The target is a DUF1934 domain-containing protein from Alloprevotella.

Target sequence: MPKQIAITTRLVTRIDNEEEIIEQAVDGLLDIGPENHMLRFTEQDQQTQVHLLVSEERTQLRRNGSFSSAMRFTQGGRFESTYQTPHGPLQMHVVTKQYHTNYDAEGGTLETAYELYLSGRFISQNKLLITWKVYK

Starting nanobody binder: EVQLVESGGGLVQPGGSLRLSCTTSTSARFLKLTGWYRQAPGKQRELVASIAASWSTLYADSMKGRFTISRDNARNTVFLEMNNLTTEDTAVYYCNAFKLEWPGSLTEYWGQGTQVTVSS

Structure prediction before any mutation:
């Protein structure tokens, strides 16, 4: 049965000599599978549902809200995404440079570093840390 | 969290020109897509032009050749140069931006708008 978890995320984005840090803390649910953990939460906008399927080799992220999206992180992997916006399609891809997880039934961490590209042009270096812990 | 403030609107004669500015509260280089919409009385809000962080631009067909969007990341400003204006260009013009807040989280932000009136 799903466990209640506290989730924190920290995204550091670097473009040229500037860095931006975005953090959030939310409550969510954890479903433990034989080969993976599913984290489910609603973003602070209270309309966007996020599903993170975390395994030792990859994480799949799906968002369902005003803009639906999918993203995948795996060591050395490339993942292409297209966002449908009112301005038309926004083609993106990420290249995962580092992927590390450490988790058990009580909580864990996901840490990944990736490069973001828009229409084939390099945009940013990114580091994402997600930490979750089961309540009580 | 991101605030967008438009300026440069006003009254102009047909055939005239205006330059709209949108100043962003965060560093513009972190905005993945920025652009301008407009809404005339009784009409739906429509895209005018957009410019991505990759510098790719898009213009609505009716504005092509008359309007130019540009982006100055150092000044945190997006510009819309409007030339050869007609009364059909009368509208409130809104600055719009998308930011990638969290992986896969493309968040949309809007300004309050600036009025452009083309009248003789």
């Amino acid at each position: 049965m799903p466990k209640q978890i506290a989730i924190t995320t920290r995204l550091v984005t670097r473009i040229d000599n500037e860095e931006e840090i975005i953090e959030q803390a939310v409550d969510g649910l954890l479903d433990i599978g034989p080969e993976n953990h599913m984290l489910r939460f609603t973003e602070q906008d209270q309309q966007t549902q996020v599903h993170l399927l975390v395994s030792e080799e990859r994480t799949q992220l799906r968002r369902n809200g005003s803009f639906s999206s999918a993203m995948r992180f795996t060591q050395g992997g490339r993942f292409e995404s297209t966002y449908q916006t009112p301005h038309g399609p926004l083609q993106m891809h990420v290249v995962t440079k580092q992927y590390h997880t450490n988790y058990d039934a009580e909580g864990g961490t996901l840490e990944t570093a990736y490069e973001l590209y828009l229409s084939g042009r390099f945009i940013s270096q990114n580091k994402l840390l997600i930490t979750w812990k089961v309540y009580k | 969290e991101v605030q967008l403030v438009e300026s440069g609107g006003g009254l102009v004669q047909p055939g005239g020109s205006l330059r709209l500015s949108c100043t962003t509260s965060t560093s513009a280089r972190f905005l993945k897509l920025t652009g301008w919409y407009r809404q005339a009385p009784g009409k739906q809000r429509e895209l005018v032009a957009s410019i991505a962080a990759s510098w790719s631009t898009l213009y609505a067909d009716s504005m092509k050749g008359r309007f130019t969007i540009s982006r100055d990341n150092a000044r945190n400003t997006v510009f819309l140069e409007m030339n050869n204006l007609t009364t059909e260009d009368t509208a409130v013009y809104y600055c719009n931006a998308f930011k990638l807040e969290w992986p896969g989280s493309l968040t949309e932000y809007w300004g309050q708008g600036t009025q452009v009136t083309v009248s003789s």

All structures and binding outcomes here are in silico predictions, based on a model's assessment of the interface rather than on measurement.

The first mutant, W102L, shrinks a CDR3 tryptophan that rests against the target's Phe41, Val50, Leu52 and Leu61. The calculation favors it over the starting design, so it becomes the reference, the design that new mutants are built on and compared with. Leu102 lies against target Ile22 and Gln24 instead, and the backbone of binder Pro103 gains a hydrogen bond to target Arg63. Some contacts elsewhere are lost, but the smaller side chain may let the loop settle more comfortably.

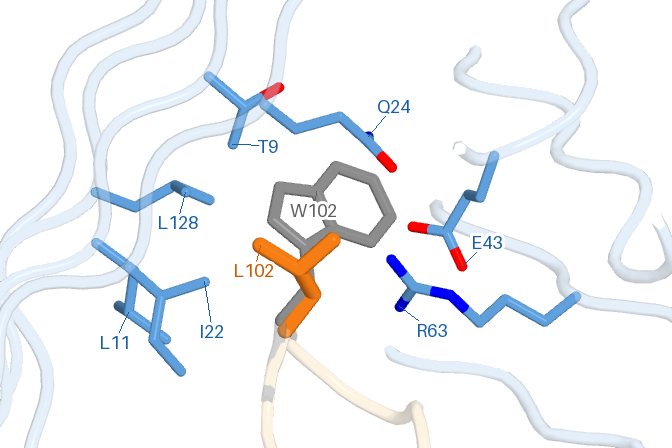
W102L, with the old side chain in gray, the new one in orange, and target residues including Ile22, Gln24 and Arg63 in blue. Dashes in these pictures mark polar contacts in a single prediction; the text follows the consensus of the predictions, so the two can differ.

K32R lengthens a positively charged CDR1 side chain that touches target Ile123. This substitution is predicted to be harmful, and lysine stays. Arg32 reaches target Leu118 as well as Ile123, but both are hydrophobic and probably make poor partners for a broad, charged guanidinium group.

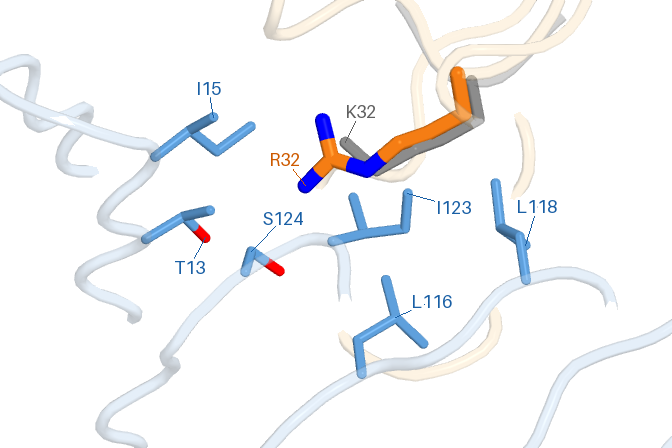
K32R near target Leu116, Leu118 and Ile123.

Also in CDR1, S27L replaces a serine that hydrogen-bonds to target Glu18. The mutant is disfavored by the calculation. Leu27 finds no lasting partner, and binder Arg29 loses its salt bridges to target Asp16 and Glu18. The serine hydroxyl likely helps hold this stretch of the loop against the acidic patch, which leucine cannot do.

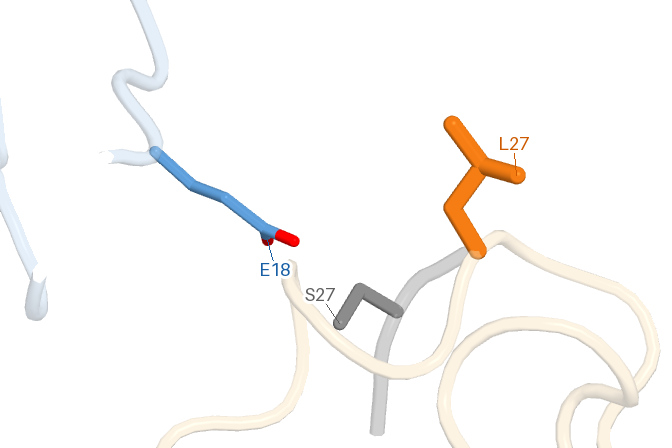
S27L beside target Glu18.

S105K puts a positive charge in CDR3, where serine sits against target Arg63. Predicted binding is essentially unchanged, and the substitution is not kept. Lys105 forms salt bridges with target Glu43 and Asp45, but the binder shifts, and its Ser27 and Arg29 lose their respective bonds to target Glu18 and Asp16. Gains in one loop appear to be offset in another.

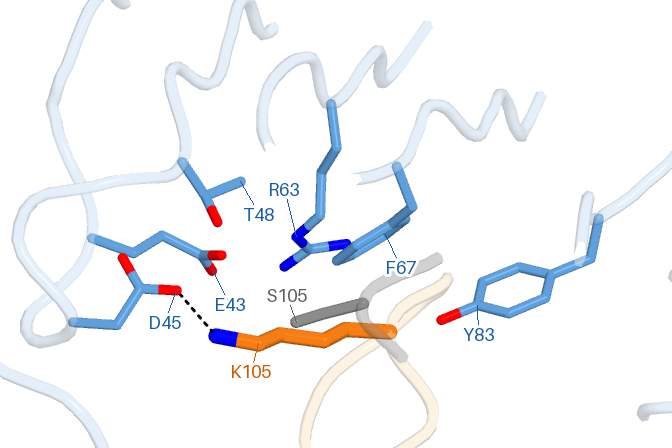
S105K among target Glu43, Asp45, Arg63 and Phe67.

In CDR2, S54T adds a methyl group to a serine lying against target Leu118 and Arg121. The change is predicted to be helpful and joins W102L in the reference. Thr54 keeps both neighbors and makes a backbone hydrogen bond to Arg121, while binder Thr26 bonds to target Glu20, restoring two links seen in the starting design. The branched side chain may steady the local backbone while adding little bulk.

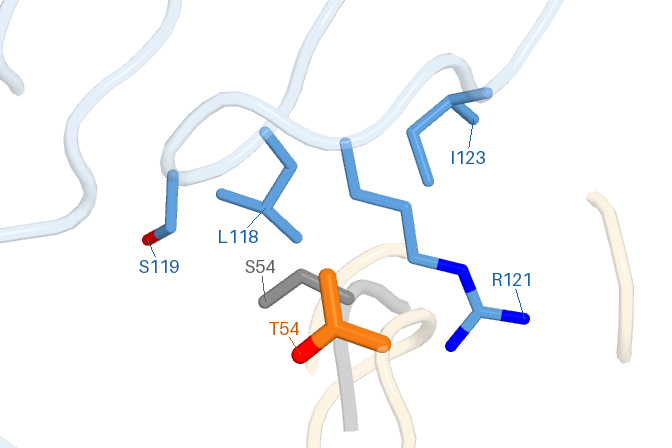
S54T with target Leu118, Ser119, Arg121 and Ile123.

K32L removes the charge from the CDR1 lysine, which now touches target Met92 and Ile123. It is predicted to be harmless but no improvement, so the reference stands. Leu32 nestles among target Leu90, Met92 and Leu118. The match looks natural, but the hydrocarbon stem of lysine may already do a similar job.

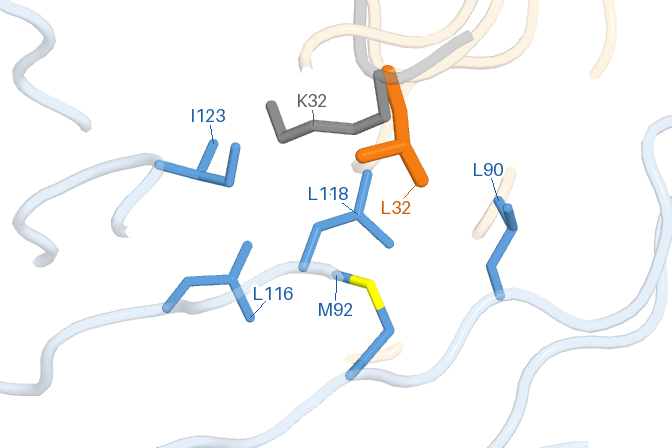
K32L near target Leu90, Met92, Leu118 and Ile123.

The double mutant A52L/A53V enlarges adjacent CDR2 alanines, both of which graze target Leu118, with Ala53 also brushing Ile123. The calculation strongly disfavors it. Leu52 reaches target His87 and Leu90, Val53 gains nothing, and binder Lys32 and Leu102 lose touch with target Met92 and Ile22, respectively. The added bulk may disturb the fit despite new CDR3 hydrogen bonds, though this mutant cannot show which substitution is responsible.

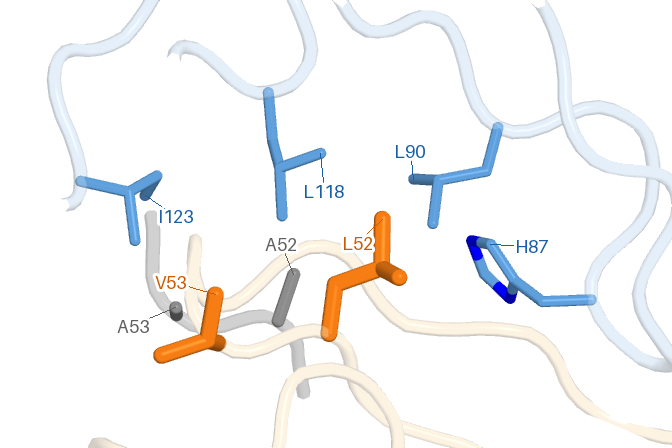
A52L/A53V with target His87, Leu90, Leu118 and Ile123.

A52L alone changes just the first of those alanines, at the edge of target Leu118. It is predicted to be very harmful, so the valine is not needed for a large loss. Leu52 now presses on Leu118, but binder Lys32 parts from target Met92 and binder Leu102 from target Gln24. A large residue here probably keeps the other loops from seating fully.

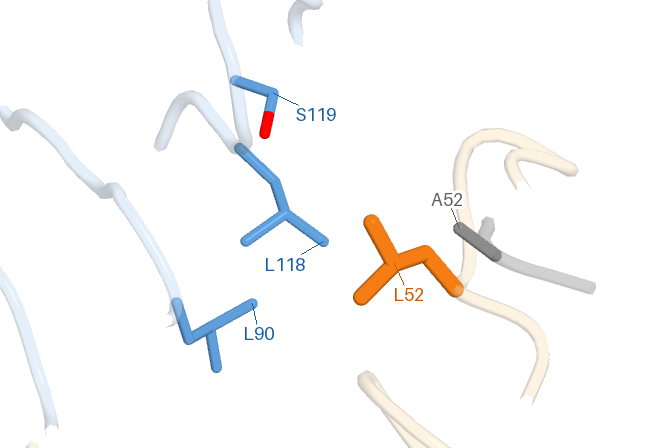
A52L near target Leu90, Leu118 and Ser119.

W55D swaps aspartate for a CDR2 tryptophan that has no consistent contact with the target. This mutant is heavily disfavored by the calculation. Asp55 has no partner either, and the only contact lost is between binder Leu106 and target Phe67, which hardly explains so large an effect. The tryptophan might support the shape of the binder's own loops.

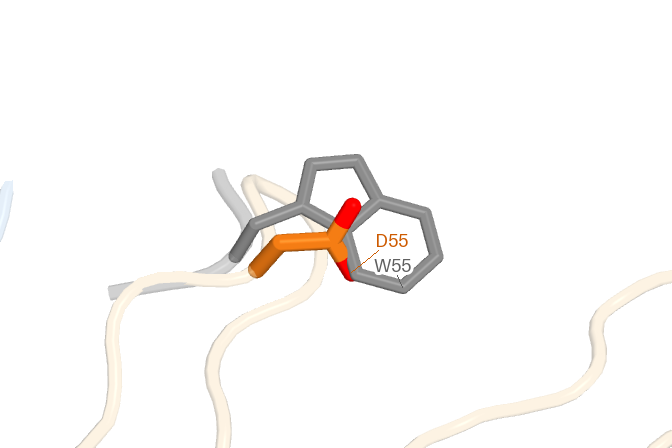
W55D, with the old binder laid onto the new pose and no target residue close enough to draw.

K32L/A52L combines two leucines, replacing the lysine that touches target Met92 and Ile123 and the alanine that skims target Leu118. The pair is predicted to be harmful, though less severely than A52L alone. Leu32 contacts Met92 and Leu52 contacts Leu118, while CDR3 loses its contact with target Gln24 and a backbone hydrogen bond to target Arg63. Leucine at binder position 32 may soften the cost of bulk at 52 without removing it.

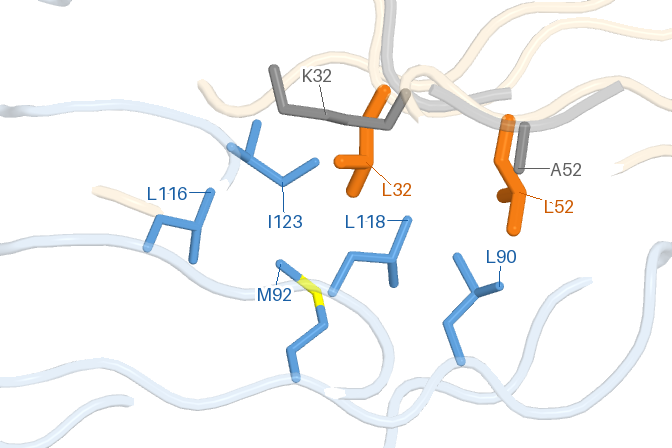
K32L/A52L with target Leu90, Met92, Leu118 and Ile123.

Back in CDR3, L106F puts an aromatic ring in place of a leucine resting on target Phe67 and Tyr83. The calculation disfavors the change. Phe106 lies against target Tyr83, Leu116 and Leu118, and its backbone hydrogen-bonds to Tyr83. However, the binder moves, and its Thr26 and Ser27 lose their bonds to target Glu20 and Glu18. Accommodating the ring seems to pull CDR1 out of position.

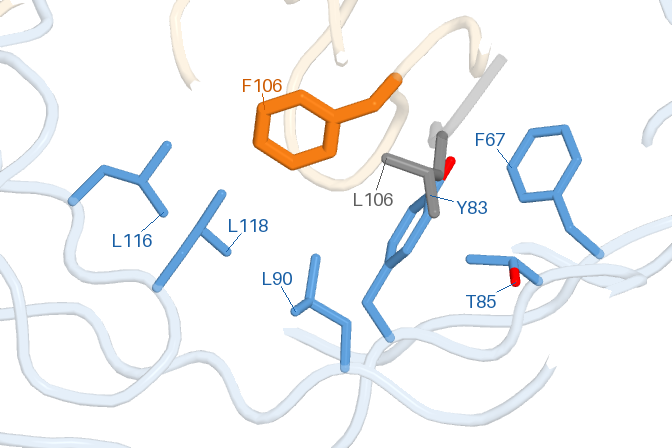
L106F among target Phe67, Tyr83, Leu116 and Leu118.

E101Q/L102I neutralizes a CDR3 glutamate that only brushes target Leu11 and Ile22, and moves the branch point of the leucine lying on target Ile22 and Gln24. Together these conservative substitutions are predicted to be very harmful. Gln101 remains marginal, Ile102 meets target Thr9, Ile22 and Glu23, and the binder shifts, again breaking the CDR1 hydrogen bonds. Branching next to the backbone may redirect the loop, but neither substitution is tested separately.

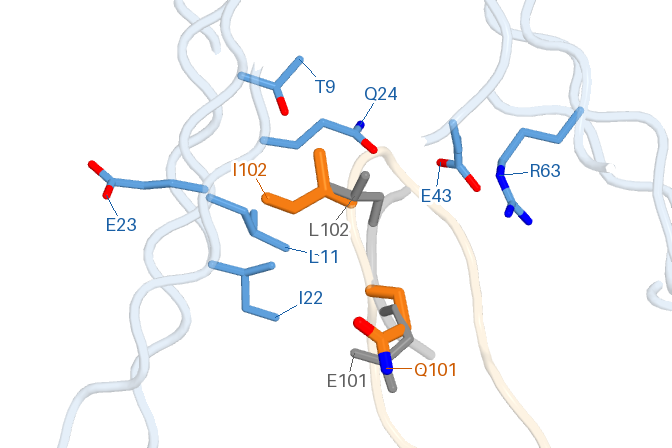
E101Q/L102I near target Thr9, Leu11, Ile22, Glu23 and Gln24.

E101M exchanges the same glutamate, on the fringe of target Leu11 and Ile22, for a flexible hydrophobic residue. It is disfavored by the calculation. Met101 makes fuller contact with Ile22, but binder Lys32 and Phe98 come away from target Met92 and Thr85, respectively. Removing the charge is evidently not enough, and a long side chain here may cost more elsewhere than it gains locally.

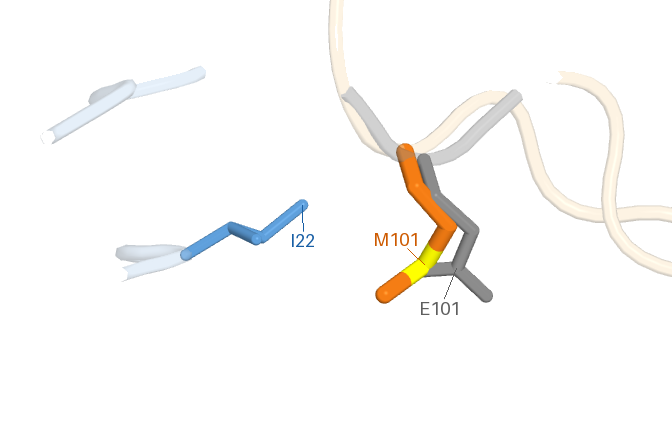
E101M beside target Ile22.

K32L/E101G replaces the lysine next to target Met92 and Ile123 and removes the glutamate side chain near target Leu11 and Ile22. The calculation favors this pair, and both substitutions enter the reference. Leu32 sits on target Leu90 and Met92, Gly101 hardly meets the target, and binder Ser56 gains a hydrogen bond to target His87. Since K32L alone is neutral, the gain seems to need the glycine, whether by itself or together with the leucine. Its backbone freedom may let CDR3 relax in a way that glutamine or methionine would not.

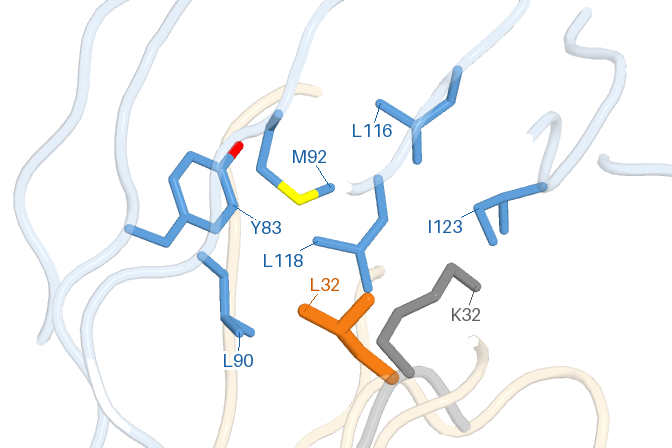
K32L in the K32L/E101G mutant, with target Tyr83, Leu90, Met92 and Leu118.

L33P introduces proline into CDR1, where leucine leans on target His87. The substitution is predicted to be very harmful and is dropped. Pro33 still touches His87, but binder Leu32 loses target Leu90 and Met92, and binder Thr54 loses target Leu118. Proline restricts the backbone and lacks an amide hydrogen, so it probably distorts this segment in a way that new contacts elsewhere cannot make up for.

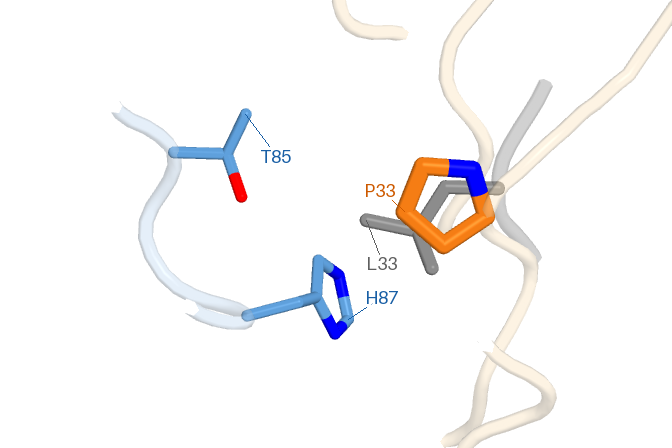
L33P beside target Thr85 and His87.

The best design overall is K32L/S54T/E101G/W102L, which the calculation strongly favors over the starting nanobody, with a confidently predicted interface.

Final sequence: EVQLVESGGGLVQPGGSLRLSCTTSTSARFLLLTGWYRQAPGKQRELVASIAATWSTLYADSMKGRFTISRDNARNTVFLEMNNLTTEDTAVYYCNAFKLGLPGSLTEYWGQGTQVTVSS

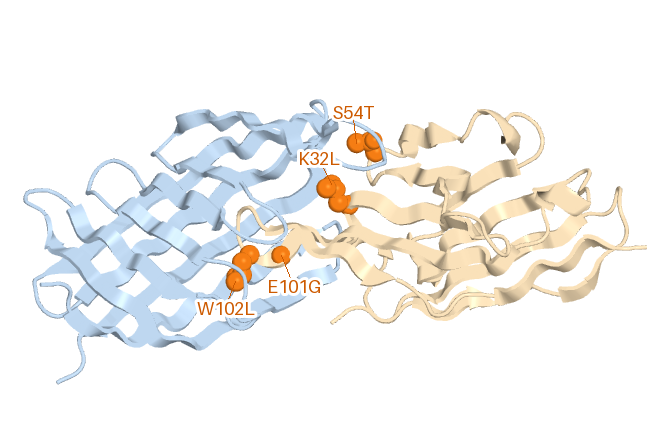
The whole final complex, with the target in pale blue, the binder in pale orange and the side chains that differ from the start as orange spheres.

For this target, the predictions favor a binder that meets the acidic stretch of Asp16, Glu18 and Glu20 with hydroxyls and positive charges, supplied here by Thr26, Ser27, Arg29 and Lys99, with Phe30 packed alongside. The target's hydrophobic Leu90 and Met92 accept leucine at binder position 32, which is favored when paired with glycine at 101. Threonine suits position 54, against target Leu118 and Arg121, while binder Leu33, Ser50, Ala52, Ser56 and Leu58 surround target His87. In CDR3, leucine is preferred to tryptophan at 102, and the backbone of Pro103 and Gly104 bonds to target Arg63 and Ser69.

The predictions argue against giving the binder leucine at 27 or 52, arginine at 32, proline at 33, methionine at 101 or phenylalanine at 106. They also warn against trading Trp55 for aspartate, even though it lies off the interface. A new contact is best judged by what happens across the whole interface, since several mutants gain one locally while loosening another loop.